# Substitutions in an antibody Fv against an HTH cro/C1-type domain

The starting design is an antibody Fv modelled against an HTH cro/C1-type domain-containing protein from Bacillales, where it sits across a helical surface and an adjoining loop. All structures and outcomes here are computed predictions, untested by experiment.

Target: MKQEFHTQLRLLREERNMSLEDLSLKTRVGAGKLEQYEAGTEVPSVQTILKLSNALEVPASNLLDGLQVSS

Starting design: VH: QVQLQQSGPRLVRPSQTLSLTCAISGDSVSGAVILLSWIRQSPSRGLEWLGRTLLKGPPINKYAVSVESRITVNPDTSRNQFTLQLNSVTPEDTALYYCARREVGLDPTGTRGYWGQGTLVTVSS VL: QSALTQPASVSGSPGQSITISCTGTSSDVGSGYEFHWYQQHPDKAPKVLLYEDSYRASGVSSRFSGSKSGNTASLTISGLQAEDQADYHCQSTSMIEADVFGGGTKLTVL

The two are predicted to dock like this:
């Protein structure tokens, strides 16, 4: 089942017992921006999605698929 | 390292479909997200983005509102090319058409962009 | 119908610095948007100068720099040279919205 991007990001981070600050350090993305991405109020760039997938050790497609979820 | 070679007709009659092909050689970035785009340029409108396909797994397509009812961008990874189809053309579609490819990697300094040579398409009866 | 506003022209003398602005509407210029800059000489395809607001493409002089603040991206060319005379285009991109080009800026080097 595909998840929306913001939900998938949060699930992957929490599954790895990472705080927003832990992920921020690994990606060099500000923790405030990460919070906005997980809240669904902002959508990251392709570059940022690659940084996130690398830090979470998942293929980028796990995050990119959530951008295709239709309502 | 990457080169984009465009092909397709230079003259298309009104109401017909404009079809252009962009062939890609020298693909060099492993693991990158690939964006494939079509852009056109005219003196009256400048550069006009028409649409893109994002390739990382299933393609994600997006089209400009001005043409979205008439346009299709199709990747063909088996032939290392992608195509533009623009239906029901009018003289307003006369322009220099470009294909473009952007490779986005983990390191932002490694991001690369390539443009085709351009194809001047005239829509005239 | 461009959503990005650039000045139609700018000019400068050799050795000077100039800045070209590119401003979007507030609804189109959130943190999820990235700006790219292209240089186009007459009868040539555009060439990428900057990606993602400020990253220079390979082989592009450090005289070209970029920044973004709020809804406005800026391209700065320092140490202006005759070969910098060209058209300059900005583009905004996002993952979920259509891309948009600015109207273009003609730079004249006097």

Numbering is sequential along each chain and follows no antibody scheme. CDR-H3 lies along a target helix, with heavy-chain V104, L106 and P108 together covering target V46, Q47, L50, K51 and N54. The backbone of heavy-chain G105 and L106 hydrogen bonds to target Q47, while CDR-H2 reaches target A60, L64 and Q68. The light chain meets the target loop from E42 to S45. This design is the first reference, and a mutant replaces the reference only by ranking higher.

## Heavy-chain P59R

The heavy-chain substitution P59R leaves predicted binding essentially unchanged. Proline at this CDR-H2 position only grazes target Q68, and the longer, charged arginine does no more. Elsewhere, light-chain S31 loses its hydrogen bond to target E42 at no apparent cost. Proline stays.

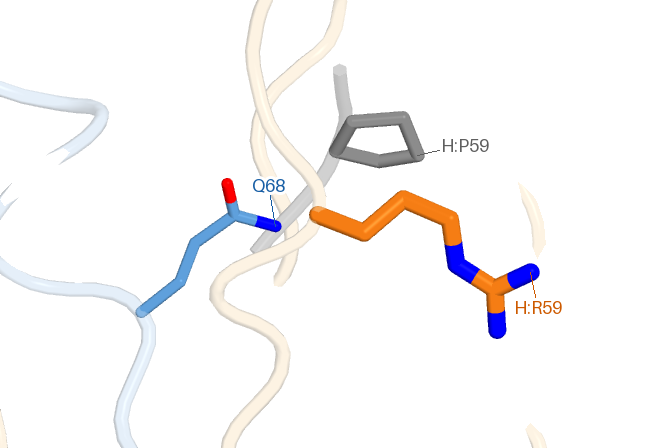
Heavy-chain P59R beside target Q68, with the old side chain gray, the new one orange and target residues blue. The close-ups each come from a single predicted structure, whose polar contacts are dashed; the text goes by what most predictions agree on, which may be fewer bonds.

## Heavy-chain V33I

With heavy-chain V33I, the mutant ranks about level with the reference. Valine in CDR-H1 rests against the hydrophobic target residues V46 and L50. Isoleucine offers similar chemistry, but the mutant cannot be placed reliably, so its contacts are unknown. Valine is kept.

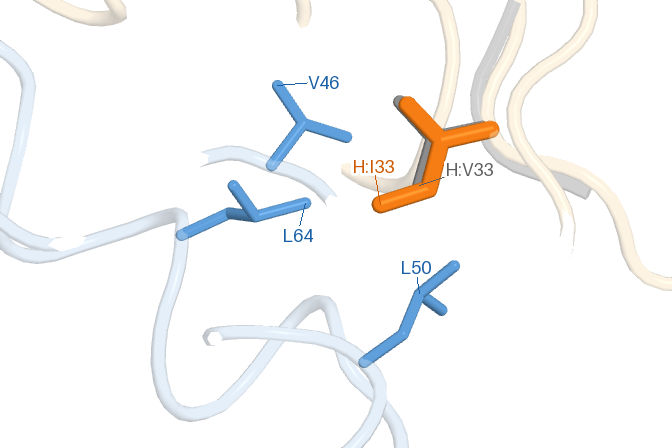
Heavy-chain V33I with target V46, L50 and L64.

## Light-chain S31N and M95W

Light-chain S31N and M95W together reduce predicted binding. In the reference, the CDR-L1 serine hydrogen bonds to target E42, and the CDR-L3 methionine fits among target S45, V46, I49 and L67. A rigid indole may suit that space less well than a flexible methionine, but the mutant's pose is uncertain and neither substitution can be blamed alone. Both are dropped.

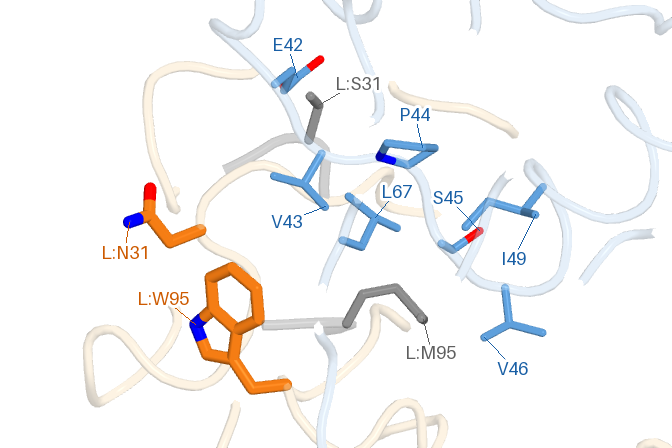
Light-chain S31N and M95W with target E42 to V46, I49 and L67.

## Light-chain E52Y

The light-chain E52Y mutant ranks lower. The CDR-L2 glutamate lies against target Q47, which CDR-H3 also engages. An aromatic ring might crowd this junction, although there is no dependable structure to show it. The reference stands.

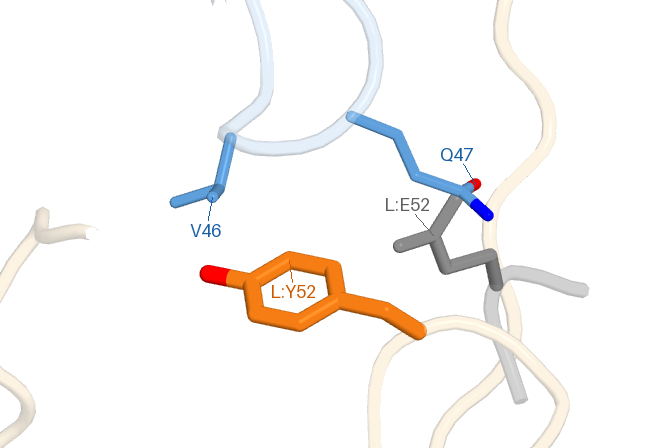
Light-chain E52Y with target V46 and Q47.

## Light-chain G30M and G32V

A mutant carrying light-chain G30M and G32V is predicted to bind better. Of these CDR-L1 glycines, G30 has no steady contact and G32 only brushes target E42 and V43. Afterward, light-chain M30 forms a backbone-to-backbone hydrogen bond with target V43, and light-chain V32 rests on target E42 and P44, although the bond from light-chain S31 to target E42 is lost.

Replacing glycines probably steadies the loop while adding contact surface. The credit belongs to the pair, and both enter the new reference.

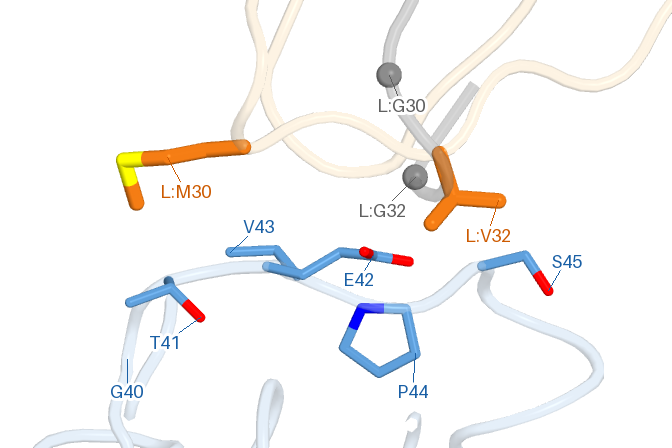
Light-chain G30M and G32V along the target loop from G40 to S45.

## Heavy-chain P108S

Heavy-chain P108S ranks far worse than the reference. The proline ring lies against target Q47 and restricts the CDR-H3 backbone. Serine is polar and more flexible, so it may both forfeit that contact and loosen the loop. This remains an inference, since the mutant has no reliable pose. Proline is retained.

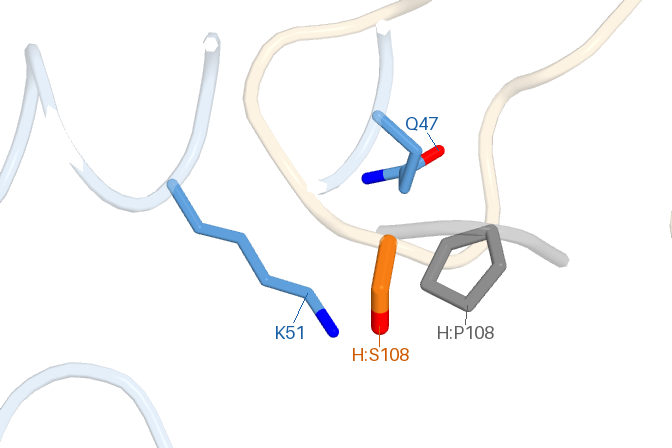
Heavy-chain P108S, laid onto the earlier design's pose, with target Q47 and K51.

## Light-chain I96L

Predicted binding is about the same after light-chain I96L. Both isomers contact target V43 from CDR-L3, which suggests that hydrophobic surface matters more here than the position of the branch. The reference keeps isoleucine.

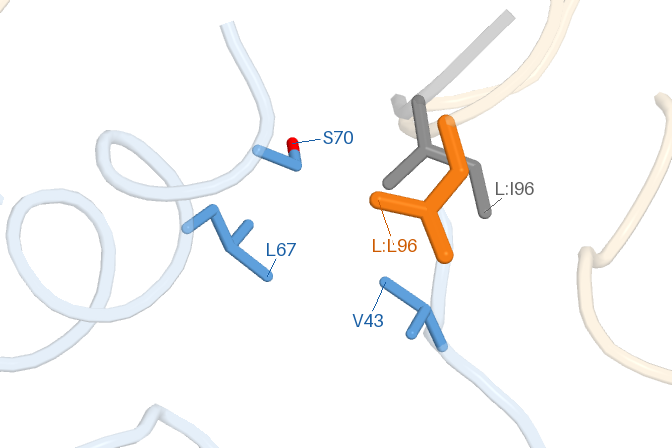
Light-chain I96L with target V43, L67 and S70.

## Light-chain M95N

The light-chain M95N mutant is predicted to bind worse. Methionine touches target S45 and the nonpolar V46, I49 and L67. The mutant's placement is uncertain, but a short polar amide is a plausible mismatch for such a patch. Methionine remains.

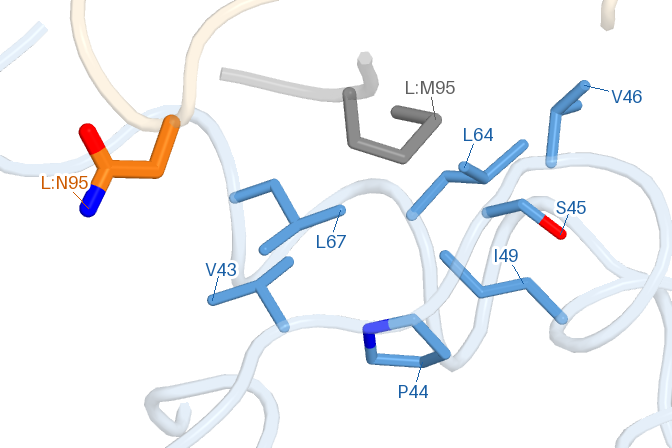
Light-chain M95N, laid onto the earlier design's pose, with target V43 to V46, I49, L64 and L67.

## Heavy-chain G57D

Heavy-chain G57D ranks far higher and becomes the reference. The CDR-H2 glycine makes only glancing contact with target S61, and aspartate is just as marginal against target D65. These contacts do not explain so large a gain. An effect on the loop's shape or seating is possible.

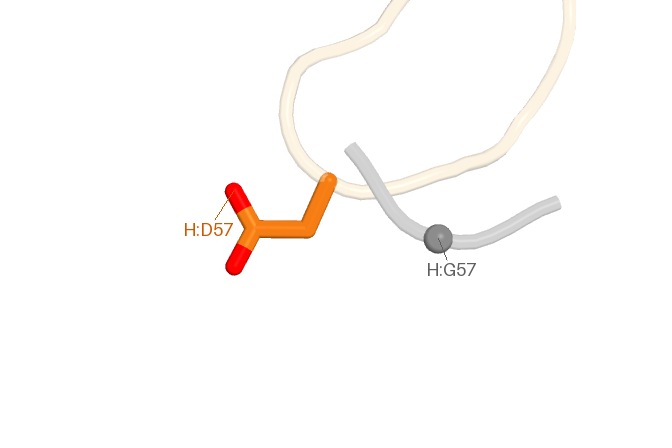
Heavy-chain G57D, with the old binder laid onto the new pose and no target residue near enough to draw.

## Light-chain V32W

Light-chain V32W lowers the ranking. In the current reference, valine contacts target E42 and P44 and shares a backbone hydrogen bond with target V43. Tryptophan touches target E42 and V43 but gives up P44 and that bond. Light-chain M30 also loses its backbone bond to target V43, and light-chain M95 leaves target I49. The large ring seems to hold the two backbones apart, and valine stays.

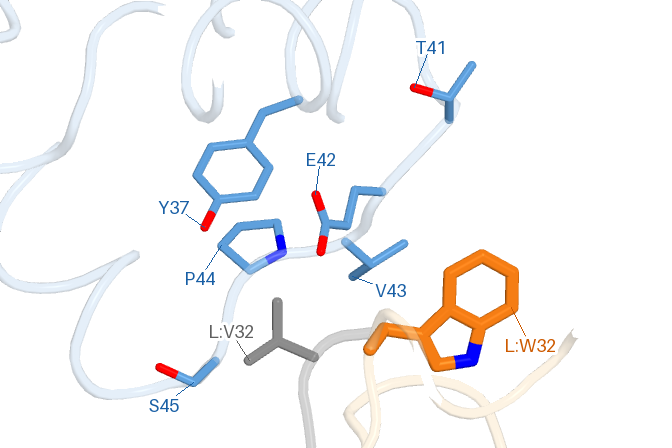
Light-chain V32W with target Y37 and T41 to S45.

## Light-chain E34T

Predicted binding is reduced by light-chain E34T. Glutamate reaches from CDR-L1 to hydrogen bond with target S45, whereas the shorter threonine scarcely meets it. Light-chain E52 picks up a bond to target S45, but light-chain M30 and V32 lose their backbone bonds to target V43, and the valine leaves target P44. This wider loosening may be the main cost. The substitution is not kept.

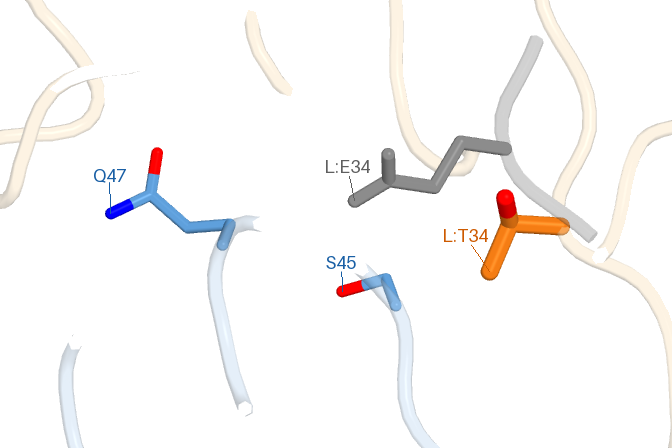
Light-chain E34T with target S45 and Q47.

## Heavy-chain K56L

The heavy-chain K56L mutant ranks worse. In the reference, this CDR-H2 lysine lies along target L64 and D65 and forms a salt bridge with the aspartate. Leucine preserves only the contact with L64. Heavy-chain V33 gains contact with target L64, while light-chain M95 loses target I49. The missing charge pair is the likeliest cause, and lysine is retained.

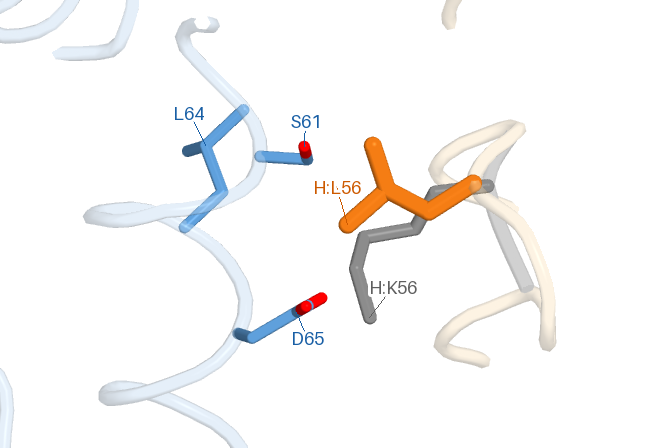
Heavy-chain K56L with target S61, L64 and D65.

## Heavy-chain G105S

Heavy-chain G105S improves predicted binding. Glycine and serine make the same backbone hydrogen bond to target Q47, so no new contact accounts for the gain. Serine allows fewer backbone conformations and may help hold CDR-H3 in its bound shape. It is carried forward.

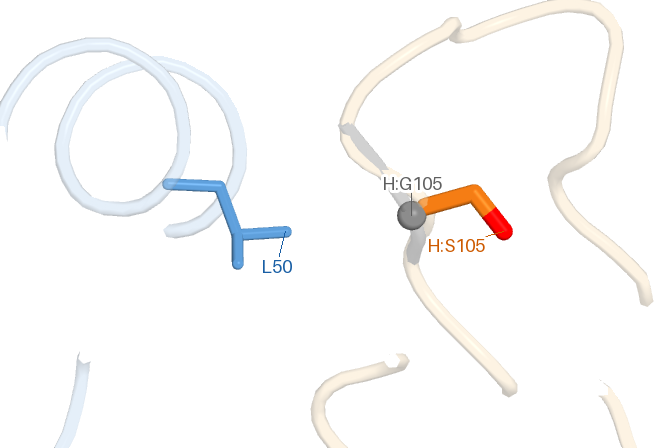
Heavy-chain G105S with target L50.

## Heavy-chain L35F

With heavy-chain L35F, the design ranks better. Leucine in CDR-H1 has no consistent contact with the target, whereas phenylalanine reaches target V46, and heavy-chain V33 gains target L64. The added hydrophobic contact apparently outweighs the loss of the hydrogen bond from light-chain E34 to target S45 and of a contact between light-chain M95 and target V43. This mutant becomes the reference.

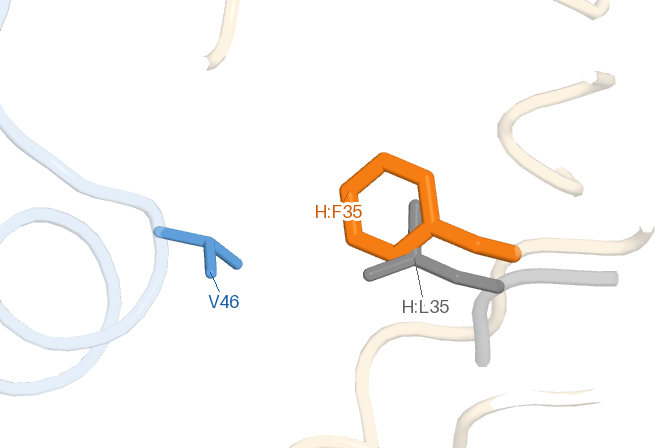
Heavy-chain L35F with target V46.

## Heavy-chain S105T and light-chain E52Q

Combining heavy-chain S105T with light-chain E52Q makes little difference to the ranking. Threonine keeps the backbone bond to target Q47, and glutamine hydrogen bonds to that same residue, which glutamate now only skims. An added hydrogen bond need not help, since polar groups must shed water to form it, though the two substitutions could also offset each other. Neither is adopted.

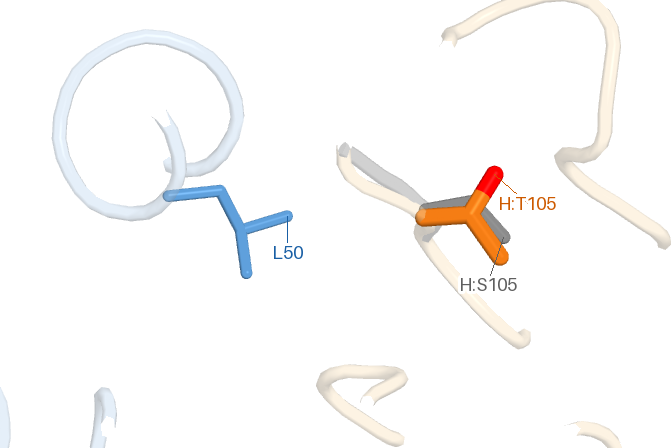
Heavy-chain S105T with target L50.

## Heavy-chain S105Y

Heavy-chain S105Y is predicted to bind about as well as the reference. The backbone bond to target Q47 persists despite the much larger side chain. Similar results with serine, tyrosine and, in a paired mutant, threonine suggest that the benefit at this position comes from replacing glycine. Serine stays.

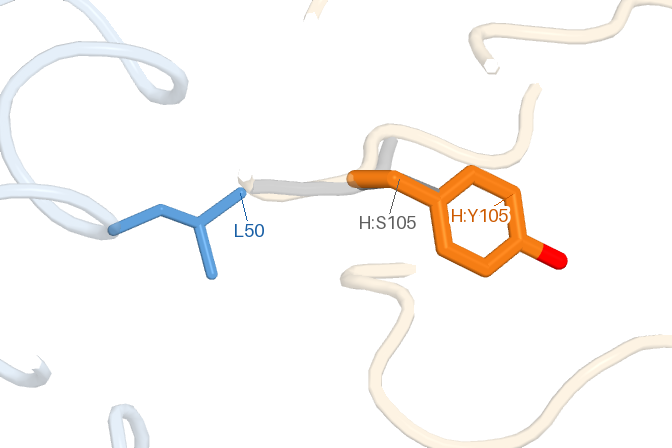
Heavy-chain S105Y with target L50.

## The final design

The best design carries heavy-chain L35F, G57D and G105S with light-chain G30M and G32V. It ranks far higher than the starting design, and its interface is predicted with confidence.

Final design: VH: QVQLQQSGPRLVRPSQTLSLTCAISGDSVSGAVIFLSWIRQSPSRGLEWLGRTLLKDPPINKYAVSVESRITVNPDTSRNQFTLQLNSVTPEDTALYYCARREVSLDPTGTRGYWGQGTLVTVSS VL: QSALTQPASVSGSPGQSITISCTGTSSDVMSVYEFHWYQQHPDKAPKVLLYEDSYRASGVSSRFSGSKSGNTASLTISGLQAEDQADYHCQSTSMIEADVFGGGTKLTVL

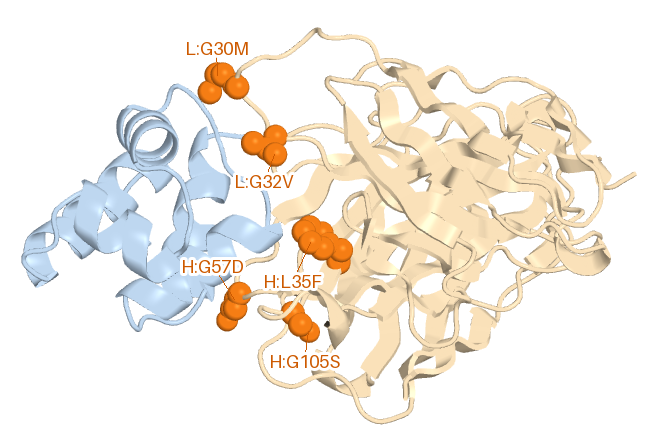
The whole final complex, with the target pale blue, the binder pale orange and side chains that differ from the start as orange spheres.

## What this target wants from a binder

The predictions favor nonpolar side chains over target V46, I49, L50, L64 and L67, supplied by heavy-chain V33, F35, L54, I60, V104 and L106 and by light-chain M95. Target Q47 is held by the CDR-H3 backbone, with proline preferred at heavy-chain 108 and serine or tyrosine over glycine at heavy-chain 105. In CDR-H2, they favor heavy-chain K56 opposite target D65, and heavy-chain D57 for reasons the contacts leave open.

Along the target loop, the favored arrangement pairs the backbone of light-chain M30 and V32 with target V43. Light-chain E34 reaches target S45, and either isoleucine or leucine serves at light-chain 96.

The predictions argue against large aromatic rings at light-chain 32 and 52, short polar side chains at light-chain 34 and 95, and removing the charge at heavy-chain 56. The largest predicted loss comes from exchanging heavy-chain P108 for serine.